# Side-chain changes in a minibinder against a Ferrimonas N-acetyltransferase domain-containing protein

The target was an N-acetyltransferase domain-containing protein from Ferrimonas.

Target sequence: MTTLSWQQGTIEQVVALSQRIPEFDQPYGAEVYRHRLASVPHLIQIGYSDGEAAGFKVGYALSDDTFYSWMGGVLPQGRGTGMAQHLLEAQESWAVQQGYSLLQVKSRNRYPAMLRLLLRNGYQITRCEDKGEGTLDHRIHFEKTLKN

Starting binder sequence: DEKTEKYIESILEKAKGFKTKEELKKHFKKQGLDEDDGLKELLEEYKKTKNPYEALKEFIYKNKKKLFQ

Predicted complex (target, then binder):
């Protein structure tokens, strides 16, 4: 049985985890996170699988009523444990408690597991952007109305 | 503010040596600048200037508020 938990964490923890995720070709350094999160409400989540850090999720406010899930990832050893679902549920609960009414997420066609996760959790597709890099790179915009 | 300008200058300083579109694109994405249609807009600036440094500079200052809140 795998025990999942999460805690608020630091940019340094996110940077360290992101460097261990194979899908991140050019992981951001700490300065990108510092400047993106400065002066805005935000949430940094570190997910733990049996006490070991195995995932993260970072979001920030776009406005008083809209929260944006900006970055996230799960280490290979944390996959198949429900970590992405766990962090998603925690982020939604936190956003509701903070008073946000809308949660936005962006993904790409190349990440079908994330697309399925979002859809089964009630997110709706609002836009598909052609970035000029082929259909797998299309940016898929999702949002979910949060209930209080 | 001075902190934001200093950060922008650090991003731009590395671009002064770029010779190729690929170097520009790689750096641009690594700095977290590719929001919305950012890469497309950057490449339009590159077509106008023919210079990686000038393209990046123009992109950053046109989008400063959105990127650095």
């Amino acid at each position: 049985m795998t025990t999942l938990s999460w805690q608020q964490g630091t940019i340094e923890q996110v940077v360290a985890l992101s460097q261990r995720i194979p899908e991140f070709d050019q992981p951001y350094g700490a300065e990108v996170y510092r400047h993106r999160l400065a002066s805005v409400p935000h949430l940094i989540q570190i997910g733990y699988s049996d006490g070991e850090a195995a995932g993260f999720k970072v979001g920030y406010a776009l406005s008083d009523d809209t929260f944006y899930s900006w970055m996230g990832g799960v280490l290979p050893q944390g996959r198949g444990t429900g970590m992405a679902q766990h962090l998603l549920e925690a982020q939604e609960s936190w956003a509701v408690q903070q008073g946000y009414s809308l949660l936005q997420v962006k993904s790409r066609n190349r990440y079908p597991a994330m697309l399925r996760l979002l859809l089964r959790n009630g997110y709706q597709i609002t836009r598909c952007e052609d970035k000029g890099e082929g259909t797998l790179d299309h940016r898929i915009h999702f949002e979910k109305t949060l209930k209080n | 503010d001075e902190k934001t300008e200093k950060y922008i200058e650090s991003i731009l300083e590395k671009a002064k040596g770029f010779k190729t579109k690929e170097e520009l694109k790689k750096h641009f994405k690594k700095q977290g600048l590719d929001e919305d249609d950012g890469l497309k807009e950057l490449l339009e600036e590159y077509k106008k200037t023919k210079n990686p440094y000038e393209a990046l500079k123009e992109f950053i200052y046109k989008n400063k508020k959105k990127l650095f809140q």

All structures and binding effects described here were computed rather than measured, and may be mistaken.

## Design 1: Asp37 to Phe

Binder loop residue Asp37 was changed to Phe in the starting sequence, which had no reliably modelled position on the target and hence no assignable contacts. Computed binding went up sharply, and this design became the reference, the best so far and the basis for further changes. Phe37 only grazed target Lys131, so direct contact explained little. Removing a charge from the acidic loop, or altering its shape, may have helped it settle.

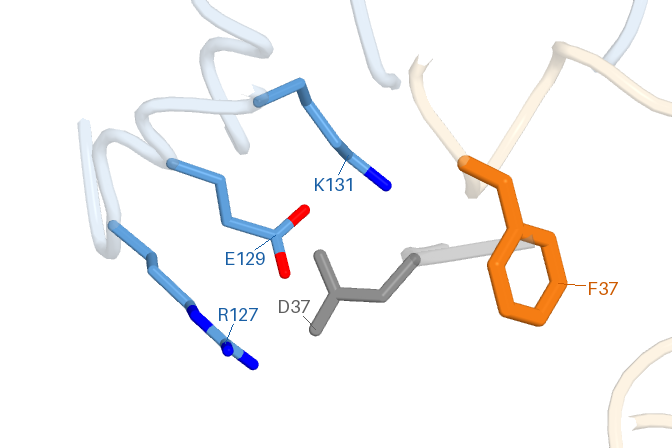
Binder Asp37 to Phe near target Arg127, Glu129 and Lys131, with the old side chain gray, the new one orange and target residues blue. The close-ups each come from a single predicted structure, whose polar contacts are dashed; only those that persist from model to model count as bonds in the text.

## Design 2: His27 to Phe

His27, in the binder's second helix, had no stable target contact. Phe here was predicted to weaken binding greatly. It made no stable contact either, but hydrogen bonds from binder Lys30 to the target's Pro27 backbone and from the binder's Asp34 backbone to target Arg108 disappeared. The Gly32 backbone gained one to target Arg36. The effect was probably indirect.

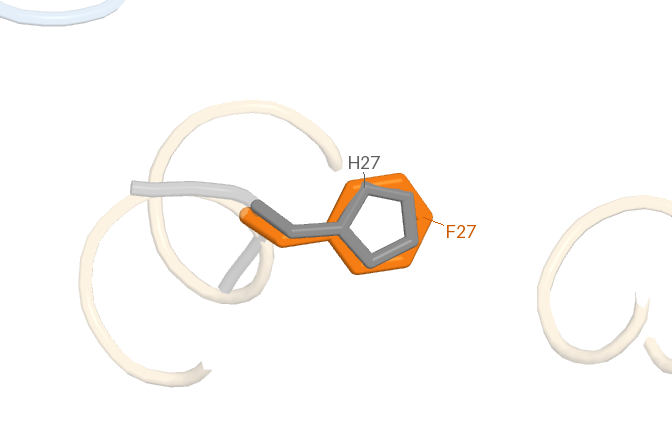
Binder His27 to Phe, with no target residue close enough to draw.

## Design 3: Lys40 to Arg

Lys40, in the third helix, hydrogen-bonded through its backbone to target Glu133. With Arg, computed binding went down steeply. The new residue merely brushed target Gly132 and Glu133, and the Asp34 bond to target Arg108 was lost. Although the charge was conserved, the broader guanidinium group may have displaced the backbone.

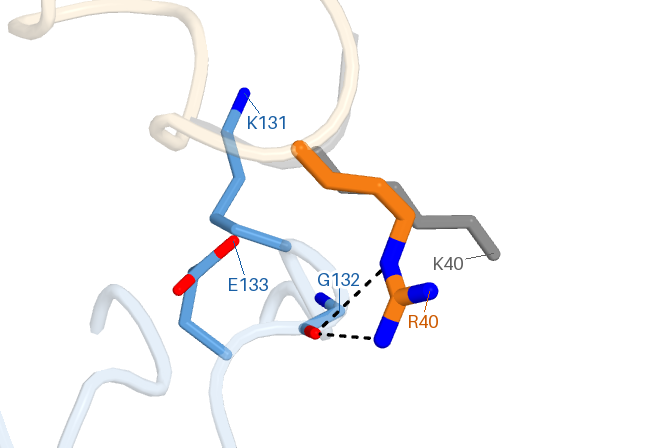
Binder Lys40 to Arg beside target Lys131, Gly132 and Glu133.

## Design 4: Glu35 to Tyr

Loop residue Glu35 packed against and hydrogen-bonded to target Tyr28 and Trp70, formed a salt bridge with Arg36, and bonded through its backbone to Arg139. Changing it to Tyr lowered computed binding greatly. Tyr35 kept the Arg139 bond, lay against Trp70 and Met71, and bonded to the Trp70 backbone, but lost Tyr28 and Arg36. The added aromatic surface apparently could not replace a carboxylate among these hydrogen-bond donors.

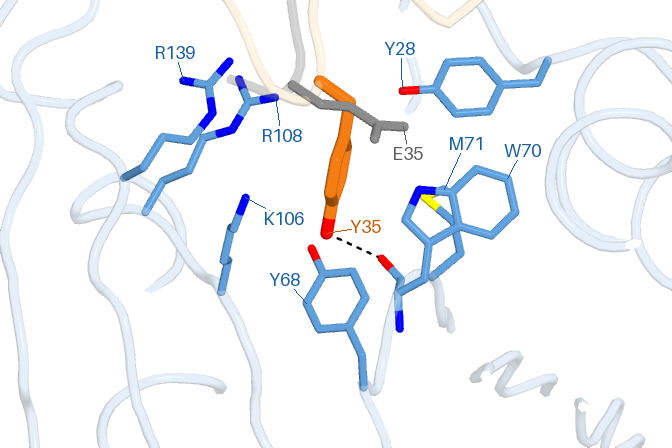
Binder Glu35 to Tyr among target Tyr28, Trp70, Met71 and Arg139.

## Design 5: Gly38 to Ser

Gly38, also in the loop, lightly touched target Lys131 and Glu133. The change to Ser was predicted to weaken binding greatly. Ser38 packed against Lys131, but the binder's hydrogen bonds rearranged: Glu35 switched from target Tyr28 to Tyr68, Lys30 released Pro27, and Asp34 traded its backbone bond to Arg108 for a salt bridge. The loop may need glycine's conformational freedom.

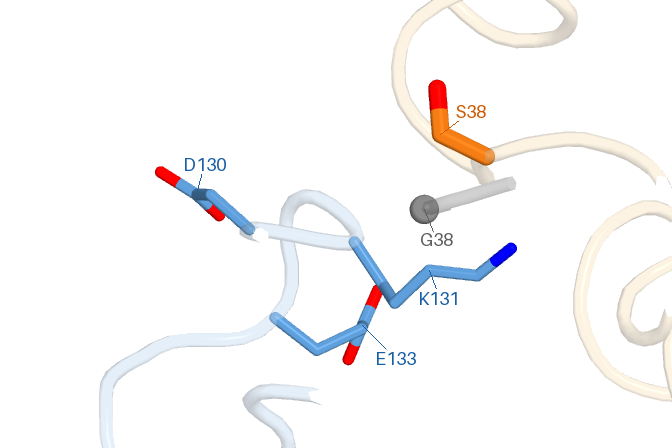
Binder Gly38 to Ser near target Asp130, Lys131 and Glu133.

## Design 6: Tyr7 to Thr

Tyr7, in the first helix, rested against target His35. With Thr in its place, computed binding went down sharply. The binder could no longer be placed reliably, suggesting that a short, branched side chain could not supply the ring's packing against the target helix.

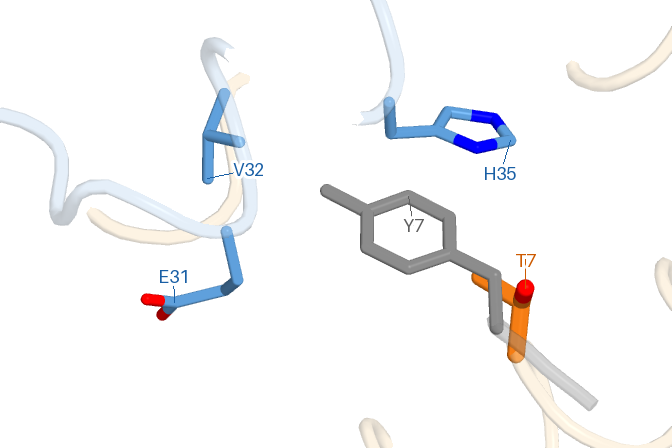
Binder Tyr7 to Thr opposite target Glu31, Val32 and His35.

## Design 7: Gly32 to Glu and Phe37 to Trp

Both changes fell in the loop, where Gly32 grazed target Tyr28 and Arg36, and Phe37 grazed Lys131. Together they were predicted to weaken binding greatly, and no dependable binding arrangement emerged. Lost flexibility, added charge or the larger ring could have been responsible, but the changes were not tested separately.

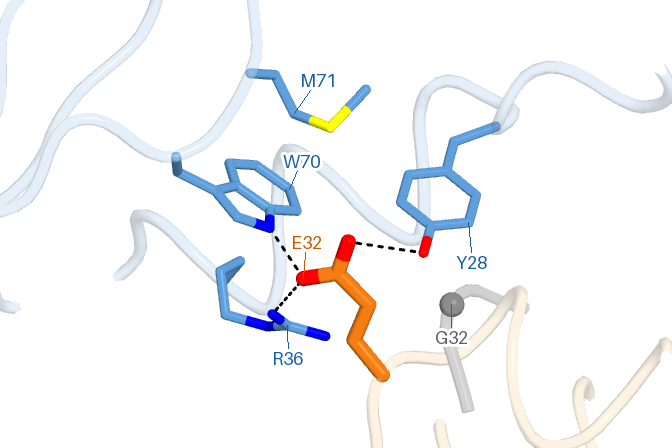
Binder Gly32 to Glu near target Tyr28, Arg36, Trp70 and Met71.

## Design 8: Lys29 to Arg

Lys29, in the second helix, formed a salt bridge with target Asp25 and packed against Gln26. Arg brought a large fall in computed binding. It paired with target Glu133 instead, while binder Glu35 moved its salt bridge from target Arg36 to Arg139, and the hydrogen bonds to Pro27 and Arg108 were lost. Switching acidic partners may have pulled the interface out of register.

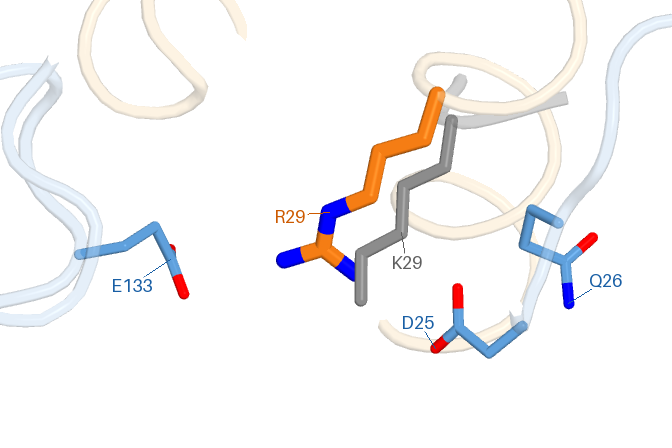
Binder Lys29 to Arg with target Asp25, Gln26 and Glu133.

## Design 9: Phe37 to Leu

Phe37, in marginal contact with target Lys131, was changed to Leu. Computed binding went down. The Leu37 backbone bonded to Lys131, but binder Lys30 and Asp34 lost their hydrogen bonds to target Pro27 and Arg108. Removing the original Asp's charge therefore seemed only part of Phe's advantage; its shape probably mattered too.

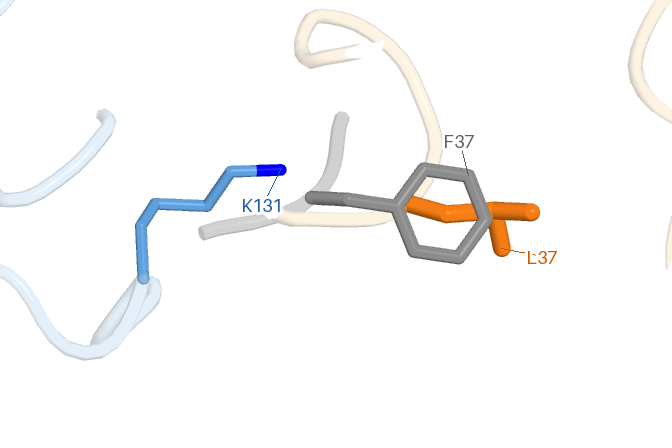
Binder Phe37 to Leu beside target Lys131.

## Design 10: Gly38 to Thr

Gly38, at the edge of target Lys131 and Glu133, was next changed to Thr. This was predicted to weaken binding, though less severely than Ser. Thr38 likewise packed against Lys131, with the same losses of hydrogen bonds to target Pro27, Tyr28 and Arg108. Since the larger residue cost less, loss of glycine's flexibility was a likelier cause than simple crowding.

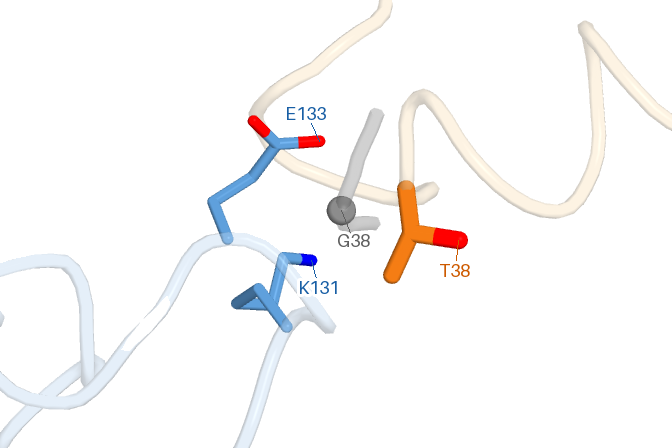
Binder Gly38 to Thr near target Lys131 and Glu133.

## Design 11: Tyr7 to Phe

Tyr7, which packed against target His35, was changed to Phe, removing only its hydroxyl. Computed binding went up, and this design became the reference. Phe7 lay against target Val32 as well as His35. Unlike Thr, it preserved the ring, which probably sat more comfortably by the nonpolar valine without a hydroxyl.

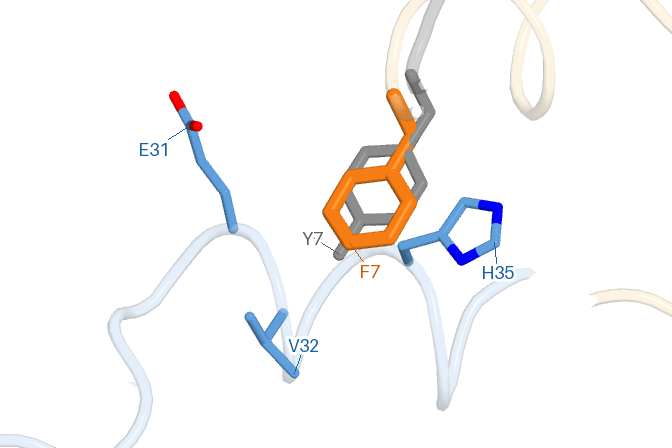
Binder Tyr7 to Phe opposite target Glu31, Val32 and His35.

## Design 12: Asp36 to Arg

Loop residue Asp36 formed a salt bridge with target Lys106 but also lay near the like-charged Glu129. Reversing its charge with Arg was predicted to weaken binding. The salt bridge vanished, and the new residue bonded to target Lys131 through its backbone. Attraction to Lys106 apparently outweighed any repulsion from Glu129.

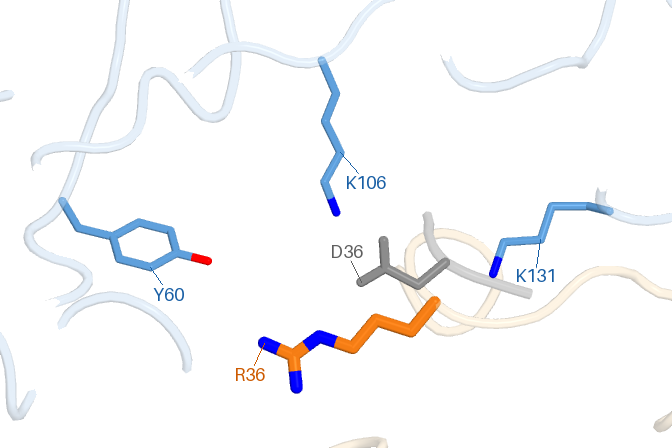
Binder Asp36 to Arg near target Tyr60, Lys106 and Lys131.

## Design 13: His27 to Phe

His27, still without a stable target contact, was changed to Phe in the reference that now carried Phe7. Computed binding again went down sharply, this time leaving no reliable placement. Contacts offered no explanation, although His27 may support the binder's own fold.

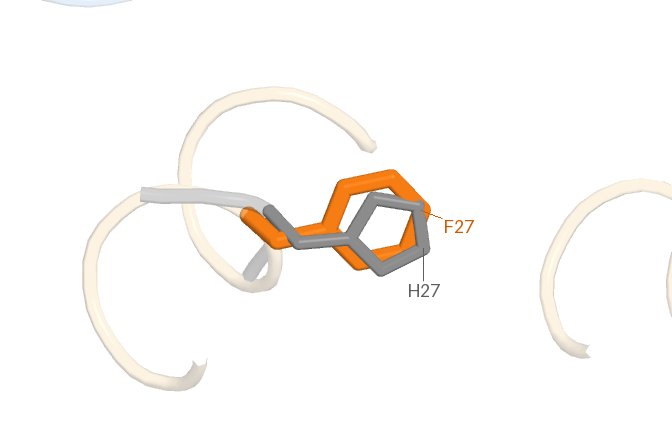
Binder His27 to Phe, with no target residue near enough to show.

## Design 14: Ser10 to Arg and Glu35 to Gln

Ser10, in the first helix, brushed target Glu31, while Glu35 engaged Tyr28, Arg36, Trp70 and Arg139. The paired changes were predicted to weaken binding greatly. Arg10 packed against Glu31 without a salt bridge, and Gln35 retained only Tyr28. This was consistent with a need for negative charge at position 35, as Tyr had suggested, but Arg10 may have contributed.

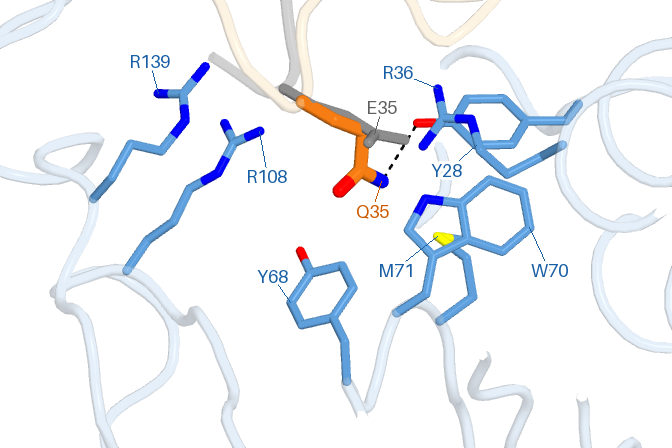
Binder Glu35 to Gln among target Tyr28, Arg36, Trp70 and Arg139.

## Design 15: Lys40 to Arg

Lys40, whose backbone bonded to target Glu133, was changed to Arg in the Phe7 reference. Once more, computed binding went down steeply. Arg40 only skimmed target Gly132, binder Lys30 released Pro27, and Glu35 left Tyr28 for Tyr68. The disturbance thus appeared to spread well beyond the changed residue.

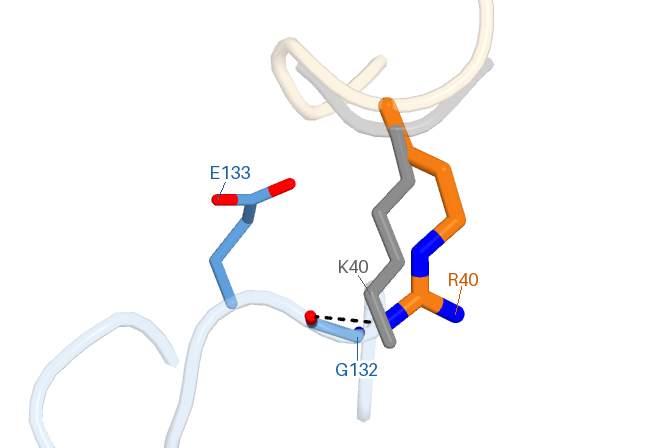
Binder Lys40 to Arg beside target Gly132 and Glu133.

## Design 16: Lys14 to Arg and Leu39 to Tyr

Lys14, in the first helix, had no lasting target contact, and Leu39, in the third, bonded to target Glu133 through its backbone. The combination was predicted to strengthen binding and became the reference. Arg14 formed a salt bridge with target Glu31. Tyr39 kept the backbone bond and added packing against Glu133, although Lys40 lost its own bond there. Either the new charge pair or the ring's packing could have helped; their shares were unresolved.

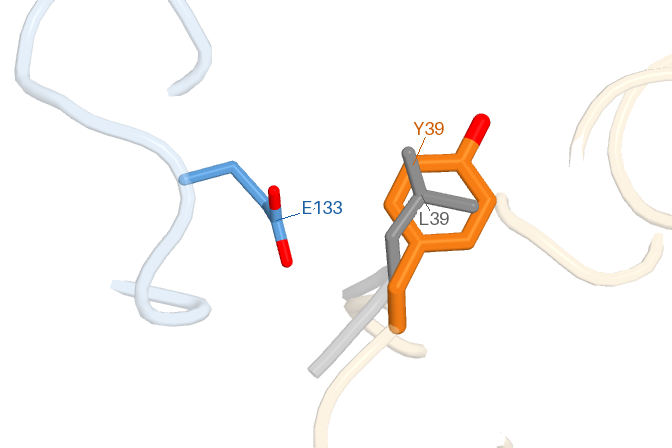
Binder Leu39 to Tyr beside target Glu133.

## Design 17: Phe7 to Trp and Lys26 to Arg

Phe7 now packed against target Glu31, Val32 and His35, and Lys26, in the second helix, against Gln26. With Trp and Arg in their places, computed binding went down greatly. Trp7 lost Val32, while Arg26 kept Gln26. Elsewhere, new salt bridges formed to target Glu133 and Arg139, but hydrogen bonds to Pro27 and Arg108 broke. The indole may have been too bulky, although neither change was isolated.

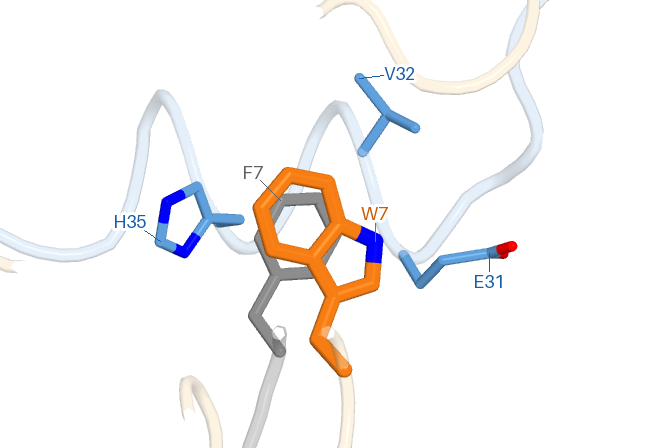
Binder Phe7 to Trp opposite target Glu31, Val32 and His35.

## The resulting design and the target's preferences

Design 16 was the best overall, carrying Tyr7 to Phe, Lys14 to Arg, Asp37 to Phe and Leu39 to Tyr. Its interface was confidently modelled, and its predicted binding was far stronger than that of the starting sequence.

Final binder sequence: DEKTEKFIESILERAKGFKTKEELKKHFKKQGLDEDFGYKELLEEYKKTKNPYEALKEFIYKNKKKLFQ

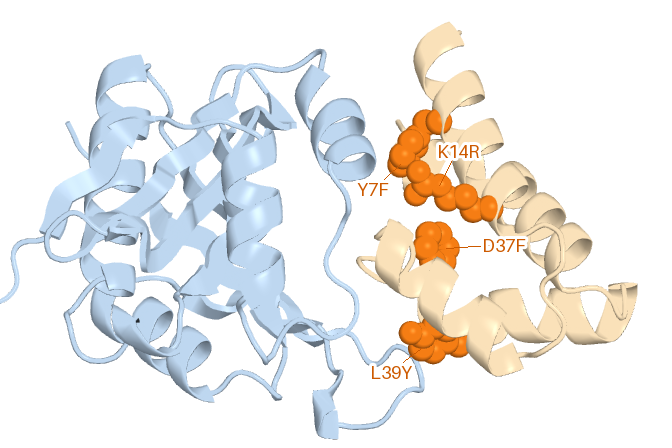
The final complex, with the target pale blue, the binder pale orange and side chains differing from the start as orange spheres.

In the binder's loop, the predictions favored acidic residues at Glu35, facing target Tyr28, Arg36 and Trp70, and at Asp36, facing Lys106. They also favored Phe37 and a flexible Gly38, with the Asp34 backbone bonded to target Arg108 and Lys131. Tyr39 against target Glu133 and Arg14 against Glu31 were favored as a pair.

Against the target helix bearing Val32 and His35, the predictions favored a plain aromatic ring at binder position 7, with Phe68 also resting on His35. Binder Lys26, Lys29 and Lys30 held the target loop from Asp25 to Pro27.

The predictions argued against neutralizing Glu35, reversing the charge of Asp36, shortening residue 7, adding a side chain at Gly38, changing His27 to Phe, or exchanging Lys29 or Lys40 for Arg. New contacts generally brought no predicted benefit when they displaced the hydrogen bonds to target Pro27, Tyr28 or Arg108.